The target is an MpsC domain-containing protein from Pleurocapsales, annotated as part of a Na+-translocating membrane potential-generating system; the sequence may cover just one domain. The binder is a nanobody, and its site spans the target's N-terminal loop, helical surfaces, and nearby strands and loops.

Target sequence: MNKKVIRTKEIENLLSQKIRDAYQDRLEHKLDKVSYKLFDHTLVVMLEGITTSPEKVLRNNDRIYLANQVREVIDNVMQSQIQEIIEEVFDIKVVDFLSDTTIDNNLTGAIAIFEFKPNSI

Starting nanobody: QVQLVESGGGLVRTGGSLRLSCAASGSLSLIYSMKWYRQAPGLQREWIATILGEDNAYYASSVEGRFTGSRENEETVYLYLNNLEPEDTAVYYCEVLDVLKSQRYWGQGTQVTVSS

Structure prediction before any mutation:
Amino acid sequence: MNKKVIRTKEIENLLSQKIRDAYQDRLEHKLDKVSYKLFDHTLVVMLEGITTSPEKVLRNNDRIYLANQVREVIDNVMQSQIQEIIEEVFDIKVVDFLSDTTIDNNLTGAIAIFEFKPNSI
Amino acid sequence: QVQLVESGGGLVRTGGSLRLSCAASGSLSLIYSMKWYRQAPGLQREWIATILGEDNAYYASSVEGRFTGSRENEETVYLYLNNLEPEDTAVYYCEVLDVLKSQRYWGQGTQVTVSS
């Protein structure tokens, strides 16, 4: 009789798909890659291919300050979306969420710190 | 239909040990987290443990060091209760979220009674 194996890969695929859908829905943008590592109370998420076409246009036309302002807004909006997705998929509370984007490497890195005690019942 | 069934409760003396189990059955789509709660008479239900995936178990401070969670497979978890005290007397429940259905399920509970 076969035991039912924990489907960790399916959970990882679900997380990736929900994050990709959030970028597509909010920004009409396709990420190149989503990757993550869970250790202890911490989830690290890496997003590759985050620079949007309007941002590239602004930078290519020497509107660097405006491009940076757009990036800041994008990161703030998407941070809340990614946090909600993590909480939904893992059924946990995120108590700290830190993220930053390196435009030169086309990369957003995020760190979510978990709390496993539910708020209230 | 989905069912969670807890078992393994009983009457033990202070300092004793029990193993609780929780088994899920039915048409679950995808679960990753299974949680343990307890409810003592006249009190609110209290979270005590989360079993996340295969190897990650996390505990409330009131039971850390005495209780150990483990997971056999996607649908079955255990909770080992050691060094039991009368304050641990409660009905113990398990809970899961089916992530794809966005549906939360609770078991009926298993009674643990710790006597002096």
């Amino acid at each position: 009789m076969n035991k039912k194996v924990i489907r960790t890969k399916e959970i990882e695929n679900l997380l990736s798909q929900k994050i990709r859908d959030a970028y597509q829905d909010r920004l009409e943008h396709k990420l190149d890659k989503v990757s993550y590592k869970l250790f202890d109370h911490t989830l690290v998420v890496m997003l590759e291919g985050i620079t949007t076409s309007p941002e590239k246009v602004l930078r290519n036309n020497d509107r660097i300050y405006l491009a940076n302002q757009v990036r800041e807004v994008i990161d703030n909006v998407m941070q809340s979306q990614i946090q909600e997705i993590i909480e939904e998929v893992f059924d946990i509370k995120v108590v700290d969420f830190l993220s930053d984007t390196t435009i030169d490497n086309n990369l957003t890195g995020a760190i979510a710190i978990f709390e496993f005690k539910p708020n209230s019942i | 239909q989905v069912q969670l069934v807890e078992s393994g409760g009983g009457l033990v003396r202070t300092g004793g040990s029990l193993r609780l189990s929780c088994a899920a059955s039915g048409s679950l789509s995808l679960i990753y987290s299974m949680k343990w709660y307890r409810q003592a008479p006249g009190l609110q239900r209290e979270w005590i443990a989360t079993i996340l995936g295969e190897d990650n178990a996390y505990y409330a401070s009131s039971v850390e060091g005495r209780f150990t969670g483990s997971r056999e497979n996607e649908e079955t978890v255990y909770l080992y209760l050691n060094n039991l005290e009368p304050e641990d007397t409660a009905v113990y429940y398990c809970e899961v979220l089916d992530v794809l259905k966005s549906q939360r399920y609770w078991g009926q509970g298993t009674q643990v009674t710790v006597s002096s």

All structures and binding effects here are computed, not measured. Numbering is sequential along each chain rather than by an antibody scheme. Each mutant is compared with the parent sequence, the best design so far.

## Mutant 1: Y58F

Q: What does Y58F do in CDR2?

A: It is predicted to be tolerated, and the parent sequence stays. Removing the hydroxyl costs a hydrogen bond to the backbone of target Asp40, but the ring still rests against target Asp40, His41 and Phe116. That bond apparently contributes little.

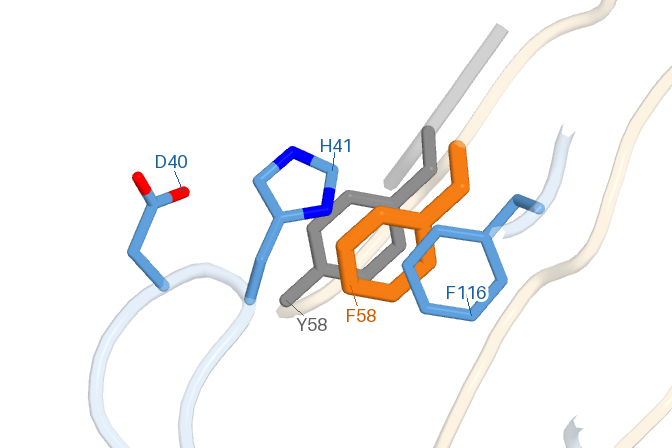
Y58F beside target Asp40, His41 and Phe116, with the old side chain gray, the new one orange and target residues blue. Here and below, any dashes link polar atoms that lie close in one sampled model; a bond that most other predictions lack is treated as absent in the text.

## Mutant 2: Y32F/T50A/G53D

Q: How does Y32F/T50A/G53D fare?

A: It is inferior by the score. In CDR1, Phe32 keeps target Ile11 and Phe90 but loses Ile6 and Thr8. In CDR2, Ala50 gives up target Phe116, while Asp53 brings a charge against nonpolar target Ile6. Any of these could contribute.

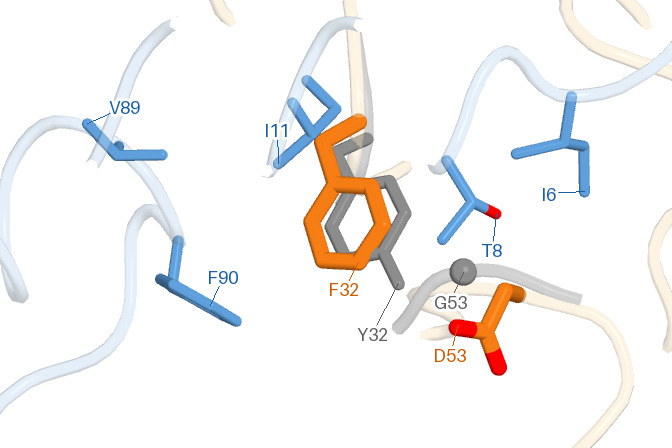
Y32F and G53D near target Ile6, Thr8, Ile11 and Phe90.

## Mutant 3: N56H/Y59M

Q: What follows from N56H/Y59M in CDR2?

A: Predicted affinity increases, and both substitutions are carried forward. Asn56 only grazes target Leu38, whereas the histidine ring lies against Leu38, Phe39 and Asp40. Met59 merely brushes target Lys117, so His56 is the likelier contributor, although neither is tested alone.

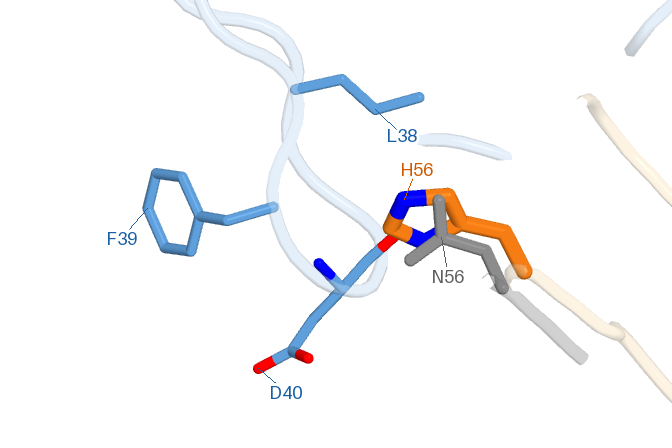
N56H beside target Leu38, Phe39 and Asp40.

## Mutant 4: S33N/A57V/S102K

Q: What happens with S33N/A57V/S102K, one substitution per CDR?

A: The combination is predicted to be advantageous and becomes the parent sequence. Asn33 reaches farther than serine and hydrogen-bonds to the backbone of target Phe90 and Asp91. Lys102 adds a salt bridge to target Glu88, and binder Tyr32 gains a hydrogen bond to target Thr8. Val57 makes no lasting contact. The new polar links plausibly share the credit.

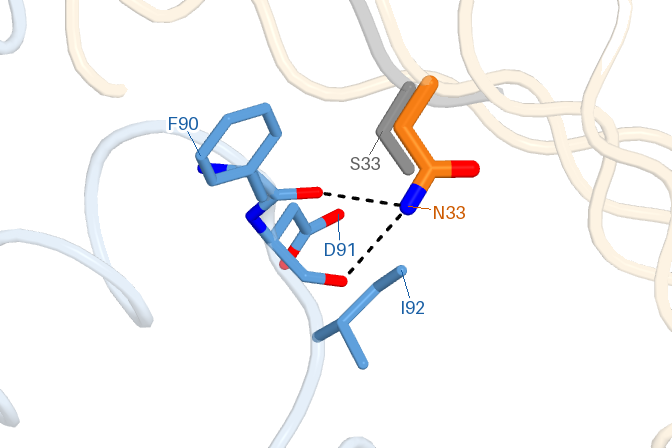
S33N beside target Phe90, Asp91 and Ile92.

## Mutant 5: L97H/V99W/L100F

Q: How does CDR3 respond to L97H/V99W/L100F?

A: Predicted affinity decreases sharply. In the parent sequence, Leu97 meets target Asp91, Leu100 meets target Leu14, and Val99 skims target Leu14, Glu88 and Val89. Three rings may be too bulky here, but the mutant cannot be placed reliably, so its contacts are unknown.

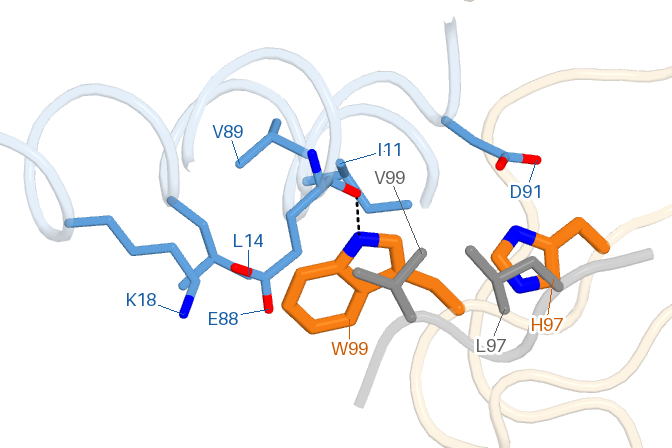
V99W and L97H with target Leu14, Glu88, Val89 and Asp91.

## Mutant 6: Y32F/Y58N

Q: What is the effect of Y32F/Y58N?

A: The pair is predicted to be damaging. Phe32 retains the ring contacts but cannot hydrogen-bond to target Thr8. Asn58 trades the bond to target Asp40 for one to His41. Since Y58F is tolerated without the Asp40 bond, suspicion falls on losing the Tyr32 hydroxyl, though that is not isolated.

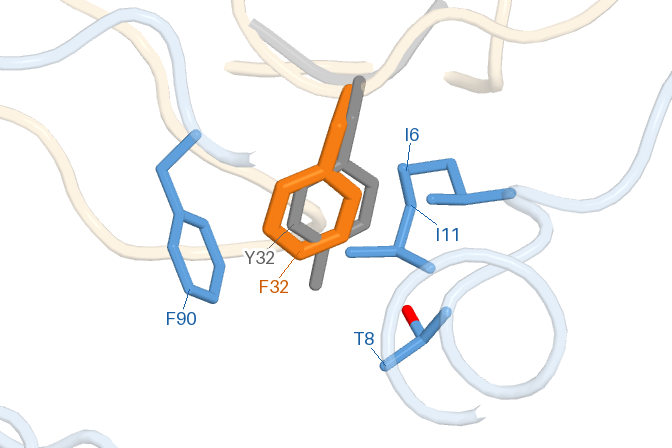
Y32F among target Ile6, Thr8, Ile11 and Phe90.

## Mutant 7: K35R/T50L

Q: Where does K35R/T50L lead?

A: Predicted affinity is about unchanged, so neither substitution is kept. Arg35 reproduces lysine's salt bridge and backbone hydrogen bond with target Asp91. Leu50 adds nonpolar contact with target Ile92 and Phe116, perhaps offset as binder Tyr32 and Asn33 lose bonds to target Thr8 and Asp91.

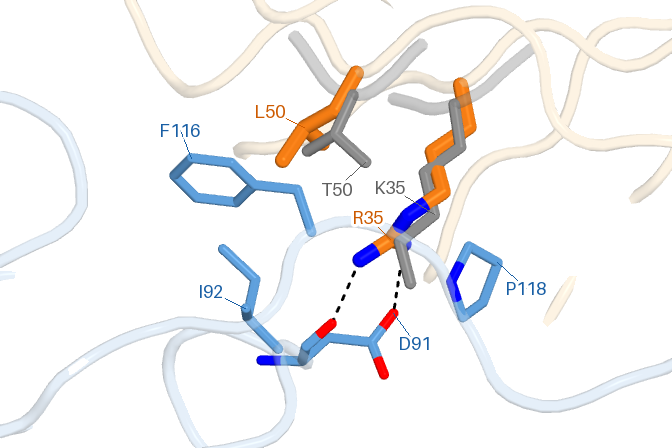
K35R and T50L near target Asp91, Ile92, Phe116 and Pro118.

## Mutant 8: S29Q/N33R

Q: What does S29Q/N33R do in CDR1?

A: This mutant is far inferior by the score. Gln29 preserves the backbone hydrogen bond to target Arg7. Arg33 forms a salt bridge with target Asp91 but loses asparagine's bonds to the target backbone, suggesting that charge pairing is a poor replacement.

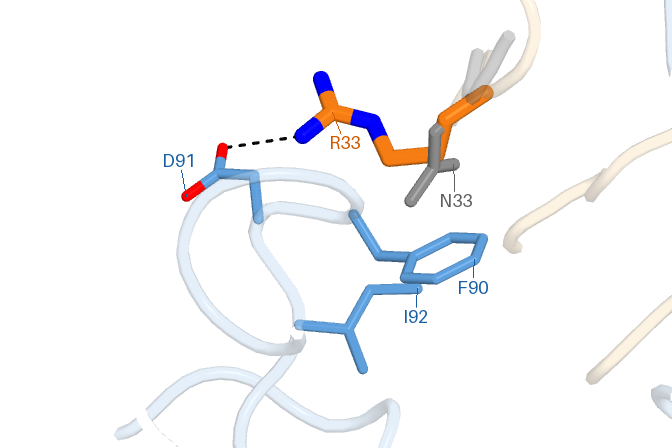
N33R beside target Phe90, Asp91 and Ile92.

## Mutant 9: N33R/R104I

Q: And what of N33R/R104I?

A: It is predicted to be severely damaging. Arg33 engages both the backbone and the charge of target Asp91, but binder Lys35 loses its links to that residue, and Ile104 cannot keep arginine's salt bridge. Arg33 seems to displace an existing network.

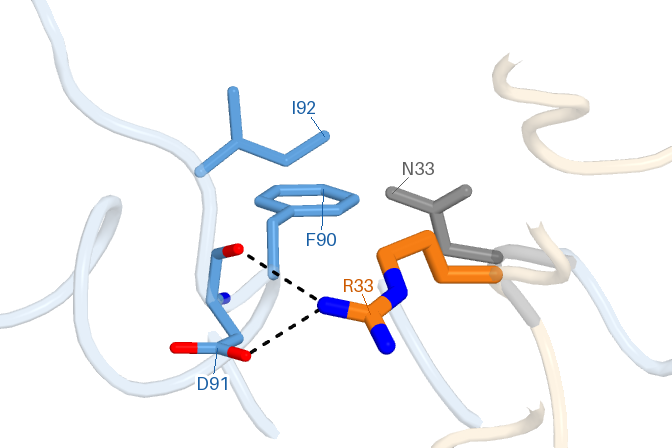
N33R in this mutant, with target Phe90, Asp91 and Ile92.

## Mutant 10: Y58G

Q: What happens when Y58G removes a CDR2 side chain?

A: Predicted affinity increases, giving a new parent sequence. Glycine loses tyrosine's contacts with target Asp40 and His41 and only grazes Phe116. Meanwhile binder Leu52 exchanges target Ile92 for Phe114, and binder His56 gains contact with target Phe39. The loop may settle better without the ring, but contacts alone do not clearly explain the gain.

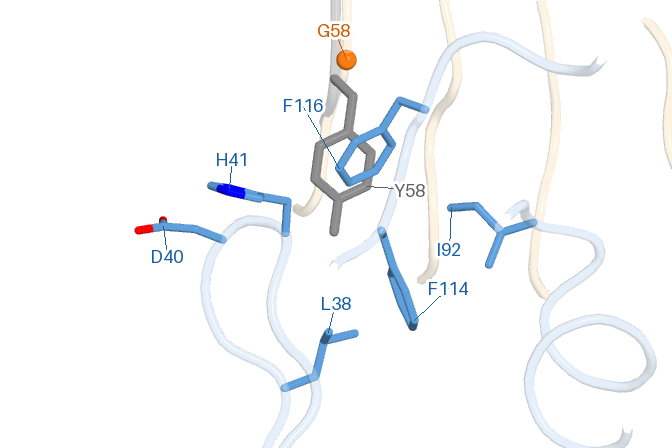
Y58G near target Asp40, His41, Phe114 and Phe116.

## Mutant 11: L30H/I31E/T50M

Q: How does L30H/I31E/T50M compare?

A: By the score it is greatly inferior, and no dependable binding arrangement emerges. In the parent sequence, Leu30 lies against target Arg7, Glu10 and Ile11, Ile31 hardly reaches the target, and Thr50 bonds to the backbone of target Phe116. A more polar CDR1 or the missing threonine hydroxyl could be responsible.

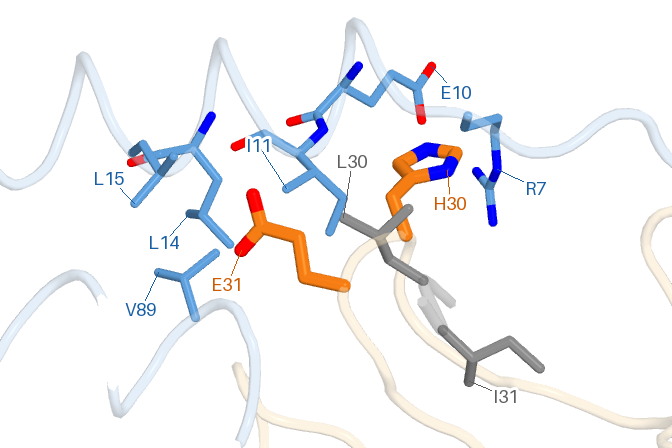
L30H and I31E, overlaid on the parent's pose, near target Arg7, Glu10, Ile11 and Leu14.

## Mutant 12: N33S/E54D/Q103E

Q: What results from N33S/E54D/Q103E?

A: Predicted affinity decreases. Returning to Ser33 removes the hydrogen bonds to target Phe90 and Asp91. Asp54 still contacts target Ile6, and binder position 103 stays uninvolved, making the loss of Asn33 the likeliest cause.

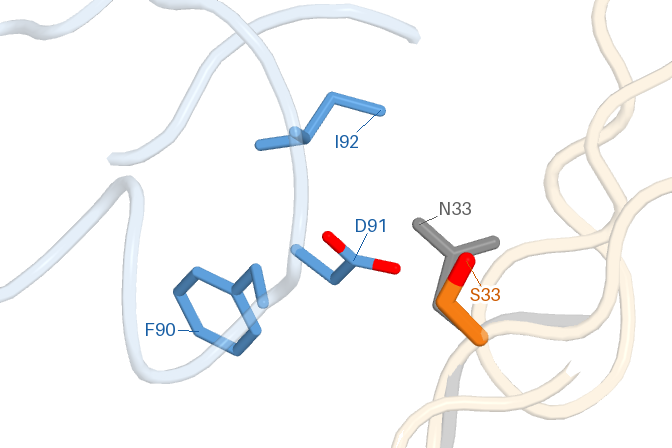
N33S beside target Phe90, Asp91 and Ile92.

## Mutant 13: D55E/H56Y

Q: How does CDR2 respond to D55E/H56Y?

A: The change is predicted to be highly damaging. Tyr56 loses histidine's contacts with target Leu38 and Phe39, while the longer Glu55 brings negative charge near target Asp40. Lost packing and repulsion probably combine.

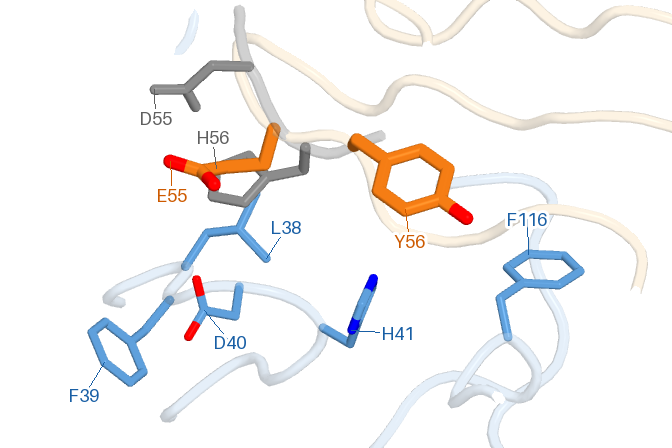
H56Y and D55E near target Leu38, Phe39 and Asp40.

## Mutant 14: S29T/Y32D/T50S

Q: What does S29T/Y32D/T50S do?

A: Predicted affinity decreases steeply. Asp32 keeps only target Ile11, losing Ile6, Thr8 and Phe90; a small carboxylate likely suits this largely nonpolar patch poorly. Thr29 also loses the bond to target Arg7, whereas Ser50 preserves threonine's interactions with target Phe116.

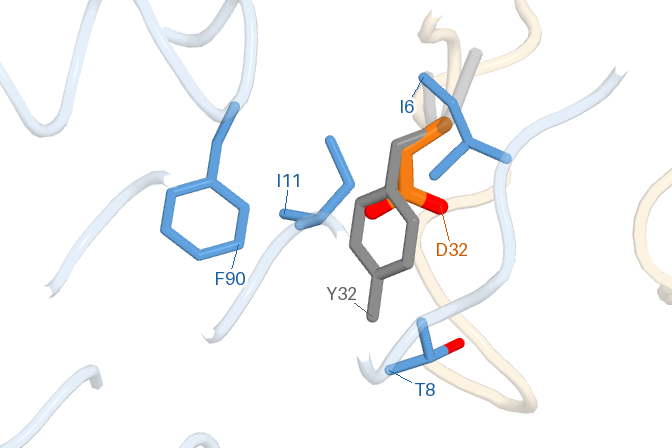
Y32D among target Ile6, Thr8, Ile11 and Phe90.

## Mutant 15: N33L

Q: What is the effect of N33L alone?

A: It is far inferior by the score, and the complex cannot be modelled with confidence. Leucine resembles asparagine in size, but its side chain cannot hydrogen-bond to the backbone of target Phe90 and Asp91. This suggests that the amide itself matters.

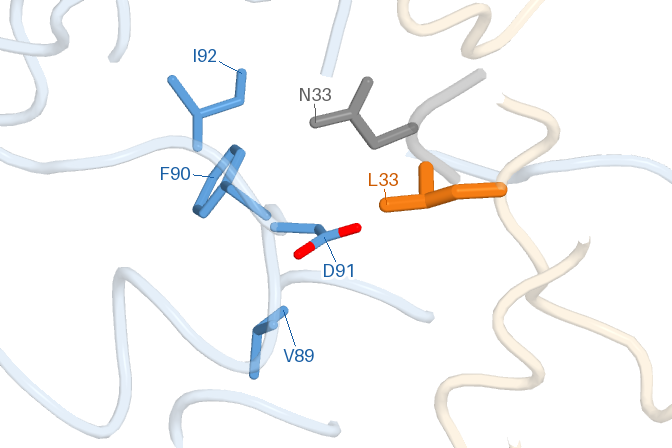
N33L with target Val89, Phe90, Asp91 and Ile92.

## Mutant 16: L52F

Q: How does L52F fare in CDR2?

A: It is predicted to be damaging. Phe52 keeps target Phe90, Phe114 and Phe116 and adds Leu38 and Ile92. However, binder Tyr32, Asn33 and Glu74 lose hydrogen bonds to target Thr8, Asp91 and Lys4, respectively. The larger ring may push the nanobody out of register.

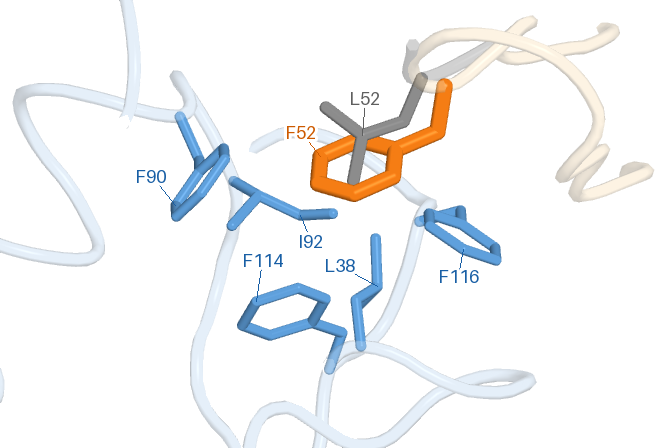
L52F among target Leu38, Phe90, Ile92, Phe114 and Phe116.

## The final design

The best design is mutant 10, carrying S33N/N56H/A57V/Y58G/Y59M/S102K. It is far superior to the start by the score, and its interface is predicted with confidence.

Final nanobody: QVQLVESGGGLVRTGGSLRLSCAASGSLSLIYNMKWYRQAPGLQREWIATILGEDHVGMASSVEGRFTGSRENEETVYLYLNNLEPEDTAVYYCEVLDVLKKQRYWGQGTQVTVSS

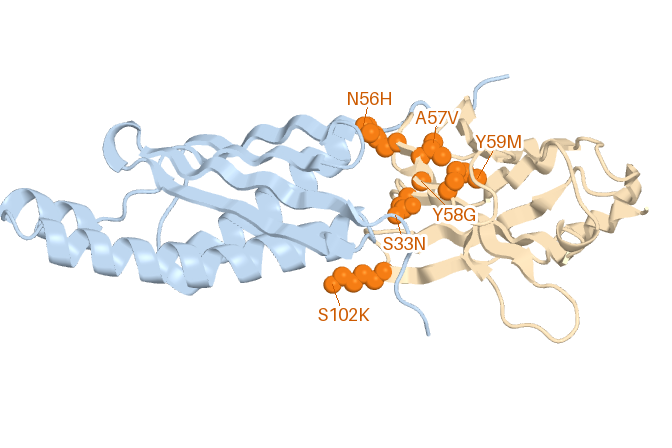
The whole final complex, with the target pale blue, the binder pale orange and side chains that differ from the start as orange spheres.

## What this target wants

In CDR1, the predictions favor an amide at 33 to bond with the backbone of target Phe90 and Asp91, and a tyrosine at 32 to cover target Ile6, Ile11 and Phe90 while bonding to Thr8. In CDR2, they favor leucine over phenylalanine at 52, glycine over tyrosine at 58, and probably histidine at 56, against target Leu38 and Phe39.

Less directly supported are positive side chains at binder positions 35 and 104 for target Asp91 and at 102 for target Glu88, along with aliphatic residues at binder positions 30, 97, 99 and 100.

The predictions argue against leucine at binder position 33 and, from combined substitutions, against arginine there, acid at 32, a longer acid at 55, and several rings together in CDR3. Overall, they favor preserving well-placed hydrogen bonds over adding bulk.